# Nanobody substitutions against a ribonuclease P protein

The target was the ribonuclease P protein component from Actinomycetota.

Target sequence: MSLIGRLHYRRDFDNLRINGKKVKRGFLSVAFNPGDDFSDGVRVAFAIGRSVGGAVVRNRVKRRLREVFHQMINKQISIPSGDYLIRVFPGAENKSFTCLTQTLEKIVEDLRKDIGSRGY

Starting nanobody, numbered sequentially along the chain: QVQLQESGGGLVQPGGSLRLSCSASGSVFNILIMGWYRQALGKQRELVANITSGGNIYYIDSVKGRFTISRDNAKNMVYLQMNSLKPEDTAVYFCNALQLIDTDNFHLKNYWGQGTQVTVSS

Every structure and every effect on binding reported here came from computation, not from measurement.

## Candidate 1

The nanobody's Asn50 to Leu and Tyr58 to His, both in CDR2, were together predicted to be harmful. Both positions only grazed target Gln76, before and after, while the binder's Thr52 gained packing on target Asn74. These contacts did not explain the decline, and the starting design remained the incumbent.

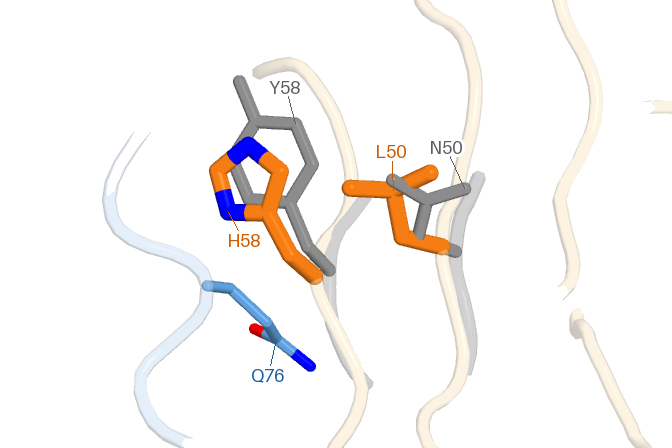
Asn50 to Leu and Tyr58 to His near target Gln76, with old side chains in gray, new ones in orange and target residues in blue. The close-ups each come from a single predicted structure, whose polar contacts are dashed; the text follows the consensus of the predictions, so the two can differ.

## Candidate 2

With Leu32 to Tyr in CDR1 and Asn105 to His in CDR3, the nanobody was predicted to bind far worse. Leu32 had rested against His70 and Ile73 on a target helix, while Asn105 had lightly brushed target Tyr9, Val44, Ala45 and Lys62. The candidate could not be placed reliably on the target and was dropped. Either larger ring might have crowded the interface.

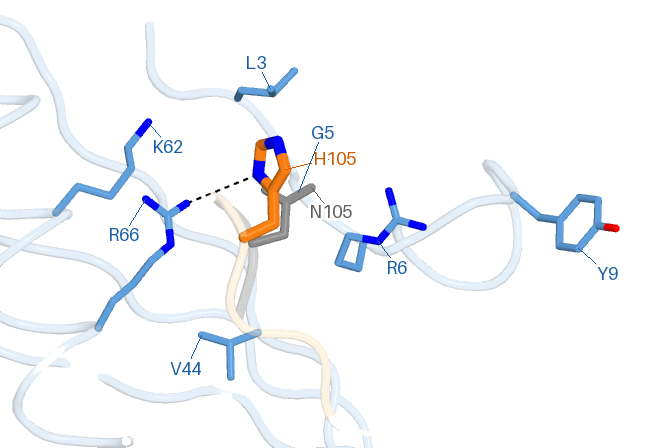
Asn105 to His, with target residues including Tyr9, Val44, Lys62 and Arg66.

## Candidate 3

Phe106 to Leu and Asn110 to Gln, both in CDR3, made predicted affinity fall sharply. Phe106 had formed a backbone hydrogen bond with target Val44 and packed against that residue, Arg66, Phe69 and His70, spanning a target strand and helix. Asn110 had only skirted the target around Asp40.

No trustworthy binding geometry emerged, and the incumbent stood. A leucine too small for the aromatic site was a plausible cause, although the two substitutions were never separated.

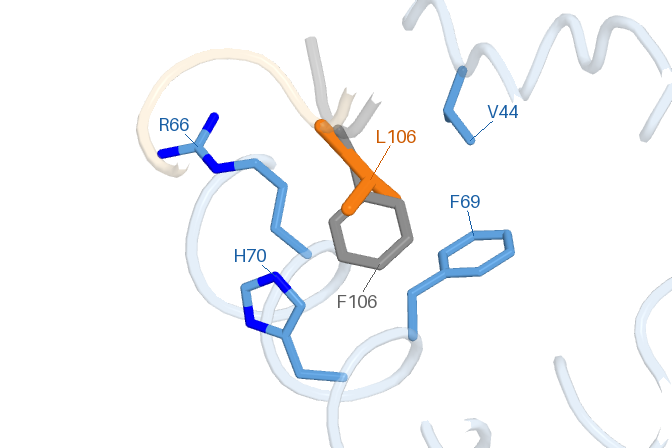
Phe106 to Leu among target Val44, Arg66, Phe69 and His70.

## Candidate 4

The CDR3 pair Leu100 to Glu and Asp104 to Ser was predicted to bind better. Leu100 had made no lasting contact, whereas Glu100 formed a salt bridge with target Arg66 and both hydrogen-bonded to and packed on target His70. Ser104 kept the backbone hydrogen bond that Asp104 had made to target Lys62, but not the one to Arg66.

Elsewhere, the binder's Asn105 gained a hydrogen bond to target Lys62 and Thr52 settled against target Asn74, while Leu32 left target His70. A carboxylate beside a basic stretch of helix seemed the likeliest benefit, though it was not tested alone. This candidate became the incumbent.

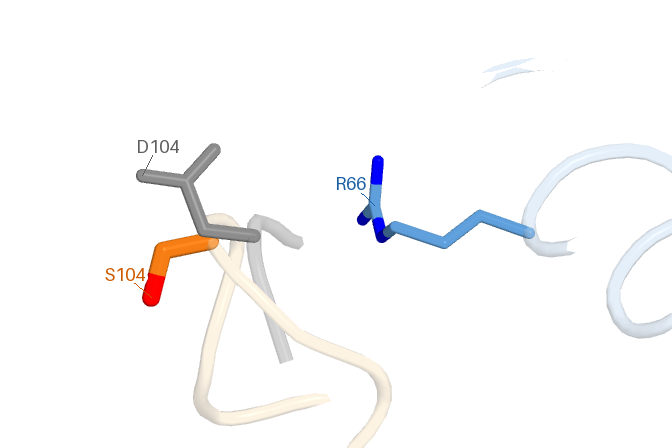
Asp104 to Ser beside target Arg66.

## Candidate 5

Predicted affinity rose with Gly54 to Arg in CDR2. Glycine had held no persistent contact, but the long arginine side chain lay against target Asn74. Its positive tip may also have suited the nearby target Glu67, with which it formed a salt bridge in later models. The substitution was carried forward.

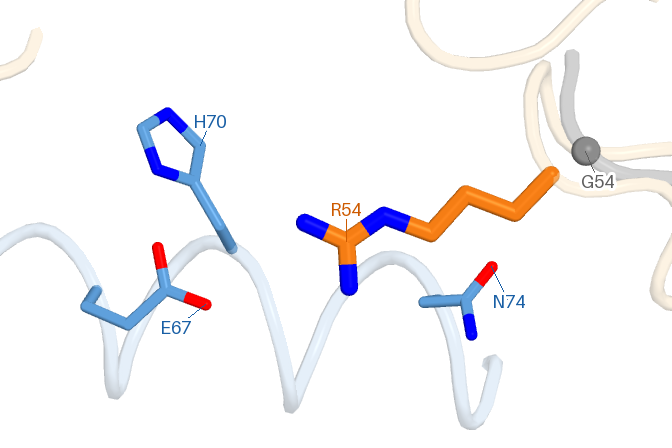
Gly54 to Arg near target Glu67, His70 and Asn74.

## Candidate 6

Leu32 to Thr in CDR1 was predicted to be very harmful. Leucine had packed on target Ile73, whereas the shorter, more polar threonine only brushed target His70. In CDR2, Thr52 and Asn56 lost hydrogen bonds to target Asn74, and Asn56 lost its backbone bond to target Gln76.

New packing of the binder's Leu47 on target Gln76 and Phe106 on target Phe46 did not compensate. The hydrophobic contact at position 32 apparently helped keep the neighboring loop seated, and Leu32 stayed.

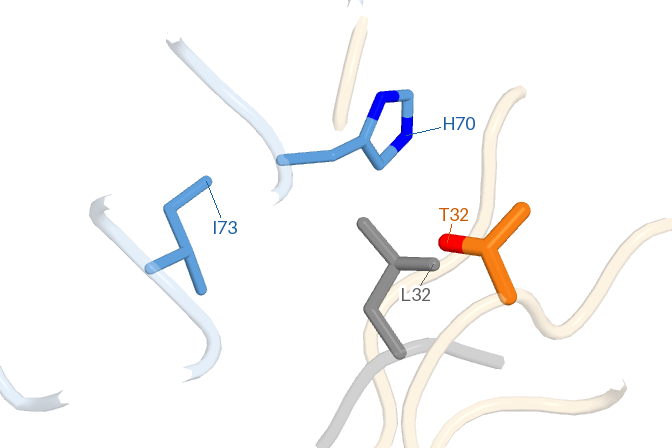
Leu32 to Thr beside target His70 and Ile73.

## Candidate 7

Combining Thr103 to Val with Leu108 to Phe in CDR3 gave a design predicted to bind much worse. Thr103 had hydrogen-bonded to target Arg66 through its backbone. Leu108 had paired its backbone with that of target Val42 and tucked its side chain against target Val42 and Ile73.

The modelled complex was too uncertain to interpret. Phenylalanine may have been too bulky between strand and helix, but an effect of Val103 could not be excluded. Neither substitution was kept.

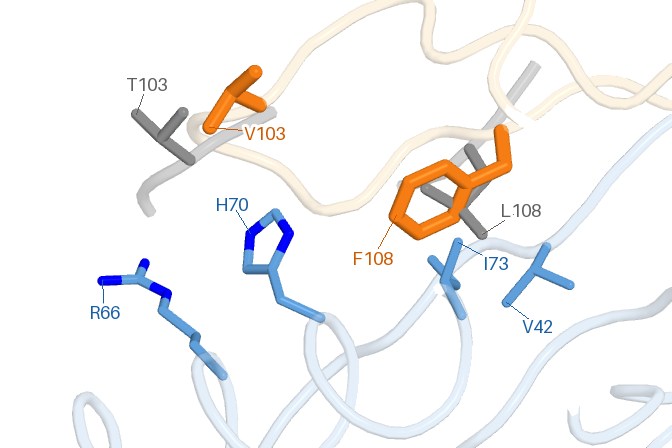
Leu108 to Phe and Thr103 to Val, with target Val42, Arg66, His70 and Ile73.

## Candidate 8

Tyr58 to Lys in CDR2, with Asp102 to Pro, Asn105 to Gly and His107 to Val in CDR3, was predicted to be helpful. Lys58 packed on target Gln76 and Val107 on target Arg43, as their predecessors had. Position 102 made no stable contact in either form. Gly105 gave up the asparagine's hydrogen bond to target Lys62 but kept the backbone bond to target Arg66.

The binder's Phe106 exchanged packing on target His70 for target Phe46, and Thr103 lost its bond to target Arg66. Proline and glycine may have let the loop seat differently, but no single substitution could be credited. All four entered the incumbent.

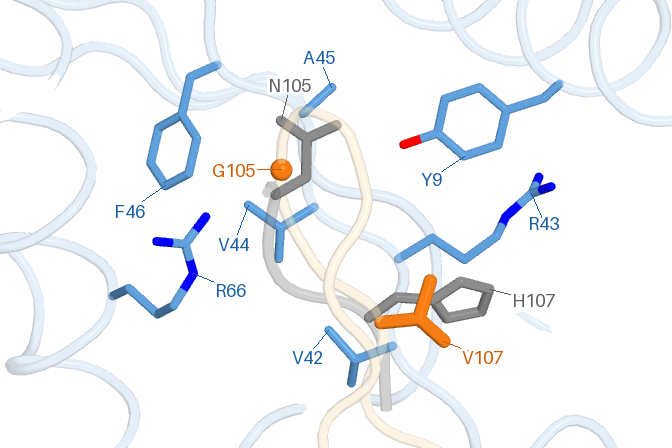
Asn105 to Gly and His107 to Val, with target residues including Tyr9, Arg43, Phe46 and Arg66.

## Candidate 9

Arg54 to Gly, Glu100 to Leu, Gly105 to Asn and Val107 to His restored starting residues in CDR2 and CDR3, and predicted affinity fell. Gly54 lost the arginine's salt bridge with target Glu67 and its packing on target Asn74. Leu100 lost the salt bridge with target Arg66 and only grazed target His70.

Asn105 traded the backbone bond to target Arg66 for a hydrogen bond to target Lys62 and packing on target Val44, while His107 still lay on target Arg43. The binder's Phe106 slipped off target Phe46 and Arg66, and Thr52 lost its bond to target Asn74. Removing the charge pairs probably contributed, and the incumbent was retained.

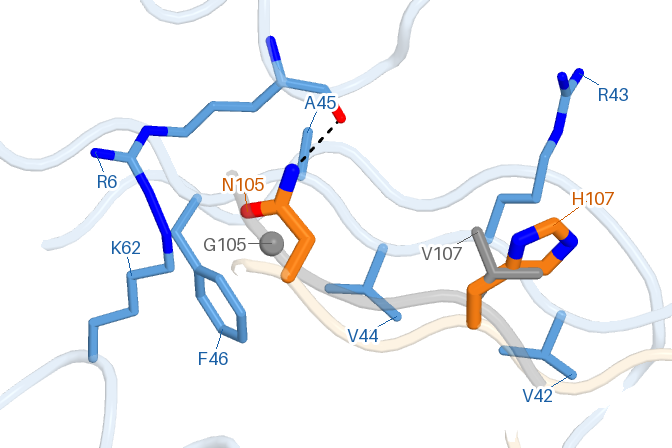
Gly105 to Asn and Val107 to His, with target residues including Arg43, Val44, Phe46 and Lys62.

## Candidate 10

The CDR2 substitutions Thr52 to Ser and Asn56 to Ile were predicted to weaken binding greatly. Thr52 had hydrogen-bonded to target Asn74 and packed on it and Gln76, but serine scarcely reached Asn74. Asn56 had bonded to target Asn74, including its backbone, and to Gln76, whereas isoleucine merely lay against Asn74.

The binder's Leu32 regained target His70, but the polar network at the end of the target helix was gone. That loss was the probable cause, and the candidate was discarded.

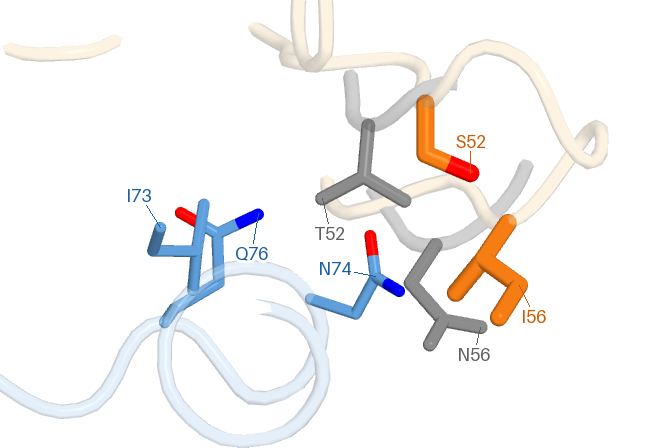
Thr52 to Ser and Asn56 to Ile near target Ile73, Asn74 and Gln76.

## Candidate 11

With Arg54 to Tyr alone, the nanobody was predicted to bind worse. Tyrosine preserved the packing on target Asn74 but could not replace the salt bridge with target Glu67. This suggested that arginine's charge mattered as well as its reach, and Arg54 stayed.

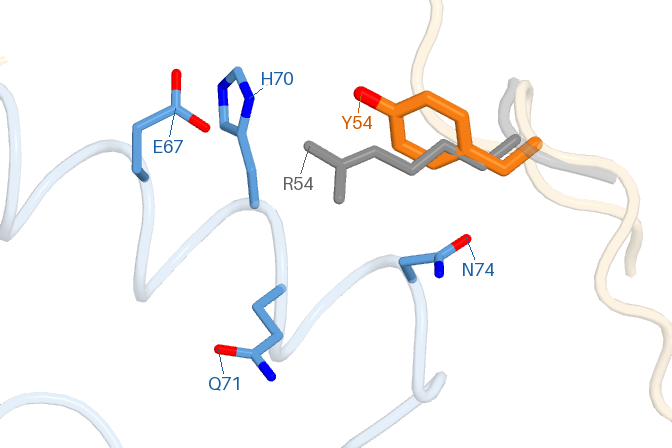
Arg54 to Tyr beside target Glu67, His70, Gln71 and Asn74.

## Candidate 12

Gly105 to Phe in CDR3 lowered predicted affinity. The ring packed on target Tyr9, Phe13 and Ala45, but the backbone hydrogen bond to target Arg66 disappeared. The binder's Phe106 moved from target Phe46 back to His70, Arg54 lost its salt bridge with target Glu67, and Asn50 gained a hydrogen bond to target Gln76.

Reaching the extra hydrophobic patch seemed to disturb more valuable contacts. The incumbent kept Gly105.

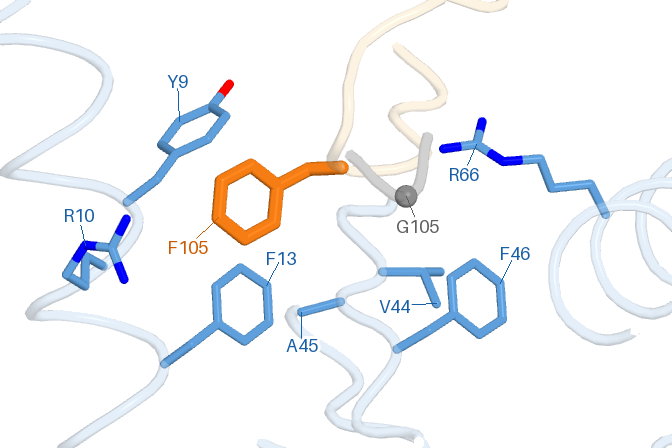
Gly105 to Phe, with target residues including Tyr9, Phe13, Ala45 and Arg66.

## Candidate 13

Thr52 to Tyr in CDR2 and Leu108 to Asp in CDR3 were jointly predicted to be severely harmful. Thr52 had fitted against target Asn74 and Gln76, and Leu108 against target Val42 and Ile73. No dependable arrangement of the complex was found. A large ring in a compact polar site or a charge on a hydrophobic surface could each have been responsible, and both substitutions were set aside.

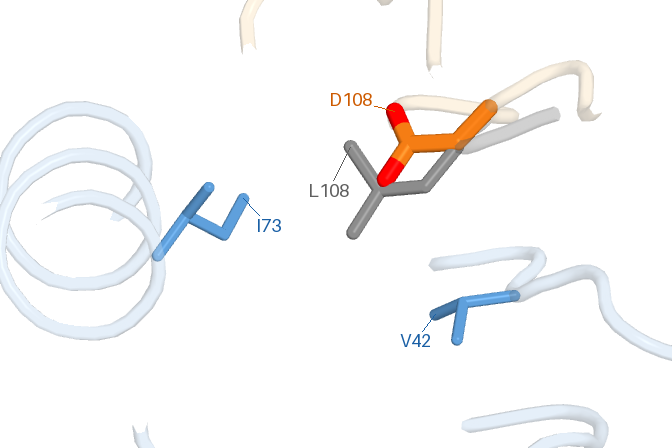
Leu108 to Asp near target Val42 and Ile73, with the variant laid onto the earlier design's pose.

## Candidate 14

Predicted affinity fell steeply with the single substitution Asn56 to Leu. Leucine packed on target Asn74 but reproduced none of the asparagine's hydrogen bonds to that residue or to target Gln76. The binder's Thr52 also lost its bond to target Asn74 and its packing on Gln76, and Leu32 came away from target Ile73.

Because leucine is close to asparagine in size, the result pointed to the amide as the important feature, consistent with candidate 10. Asn56 was retained.

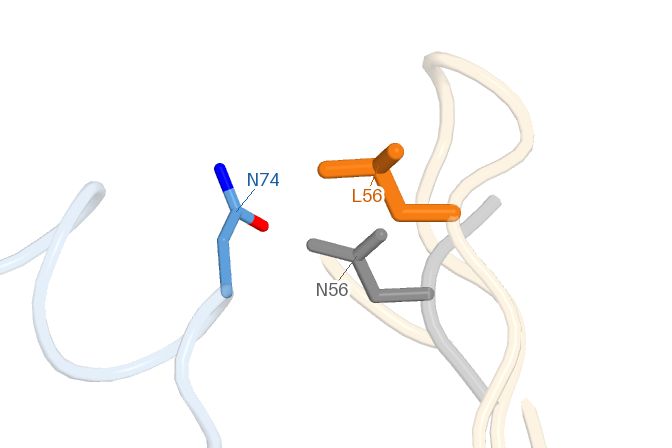
Asn56 to Leu beside target Asn74.

## Candidate 15

A design carrying Ser104 to Gly and Leu108 to Ser in CDR3 was predicted to bind far worse. Gly104 lost the backbone hydrogen bond to target Lys62. Ser108 kept the backbone pairing with target Val42 and added a hydrogen bond to its backbone, but lost the leucine's packing on target Val42 and Ile73.

The binder's Phe106 shifted from target Phe46 to Val42, and Glu100 lost its salt bridge with target Arg66. Hydrogen bonding apparently could not replace hydrophobic filling at position 108, although glycine may also have loosened the loop. The incumbent was unchanged.

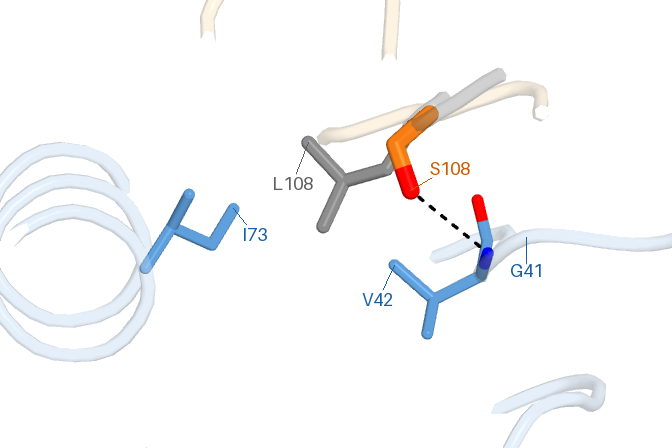
Leu108 to Ser near target Gly41, Val42 and Ile73.

## Candidate 16

Arg54 to Tyr together with Gly105 to Ile was predicted to be harmful. Tyr54 lacked the salt bridge with target Glu67 and hardly met target Asn74. Ile105 packed on target Tyr9, Phe13, Arg43 and Ala45 but lost the backbone bond to target Arg66.

As in candidate 12, the binder's Phe106 left target Phe46 for His70, and Asn50 bonded to target Gln76, this time through its backbone. Since Tyr54 was unfavorable alone, the isoleucine's share was uncertain. Neither was carried forward.

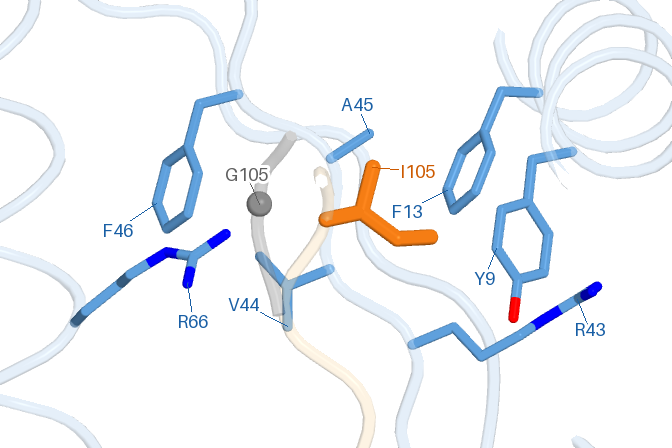
Gly105 to Ile, with target residues including Tyr9, Phe13, Arg43 and Ala45.

## Candidate 17

With Ile33 to Met in CDR1 and Ser104 to Asp in CDR3, the nanobody was predicted to bind better. Ile33 had packed on target Ile73, whereas the longer, more flexible methionine reached target Gln76. The restored Asp104 lost the backbone bond to target Lys62 and only brushed that residue and Arg66.

A negative charge near those basic residues might have helped at a distance, but the contacts did not clearly account for the gain. Both substitutions were kept.

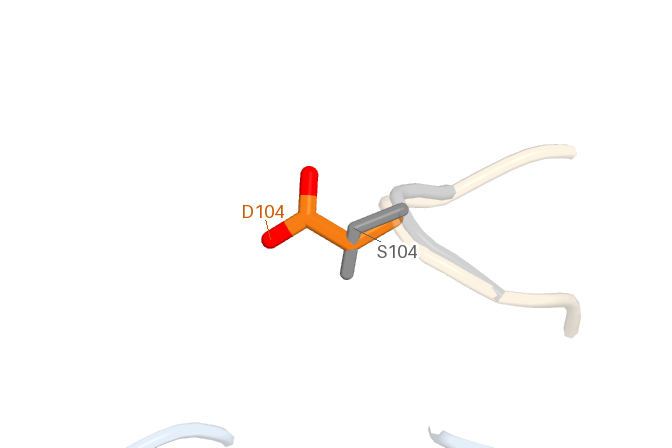
Ser104 to Asp, with no target residue close enough to be drawn.

## The final design

Candidate 17 was the best overall, with a confidently modelled interface, and was predicted to bind far better than the starting nanobody. It carried Ile33 to Met, Gly54 to Arg, Tyr58 to Lys, Leu100 to Glu, Asp102 to Pro, Asn105 to Gly and His107 to Val.

Final sequence: QVQLQESGGGLVQPGGSLRLSCSASGSVFNILMMGWYRQALGKQRELVANITSRGNIKYIDSVKGRFTISRDNAKNMVYLQMNSLKPEDTAVYFCNALQEIPTDGFVLKNYWGQGTQVTVSS

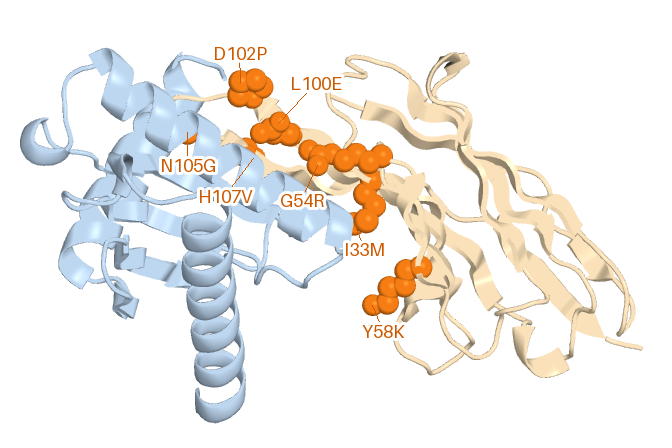
The whole final complex, with the target in pale blue, the binder in pale orange and side chains that differ from the start as orange spheres.

## What the predictions favored

The predictions favored a CDR3 paired backbone to backbone with the target strand at Val42 and Val44. The binder's aromatic Phe106 filled the site formed by target Val44, Phe46, Arg66 and Phe69, while its aliphatic Leu108 lay against target Val42 and Ile73. Every candidate that replaced either was predicted to bind far worse, though each carried a second substitution. The binder's Leu32 and Leu98 added hydrophobic cover on target Ile73.

Along the target helix, the models preferred complementary charges and polar groups: binder Glu100 facing target Arg66 and His70, binder Arg54 facing target Glu67, and binder Thr52 and Asn56 hydrogen-bonding to target Asn74. Glycine suited binder position 105, while Met33 and Lys58 packed on target Gln76 without their individual value being established.

The clearest things to avoid, each predicted to be harmful alone, were a small polar residue at binder position 32, a neutral ring at 54, a hydrophobic replacement for the amide at 56 and a bulky side chain at 105.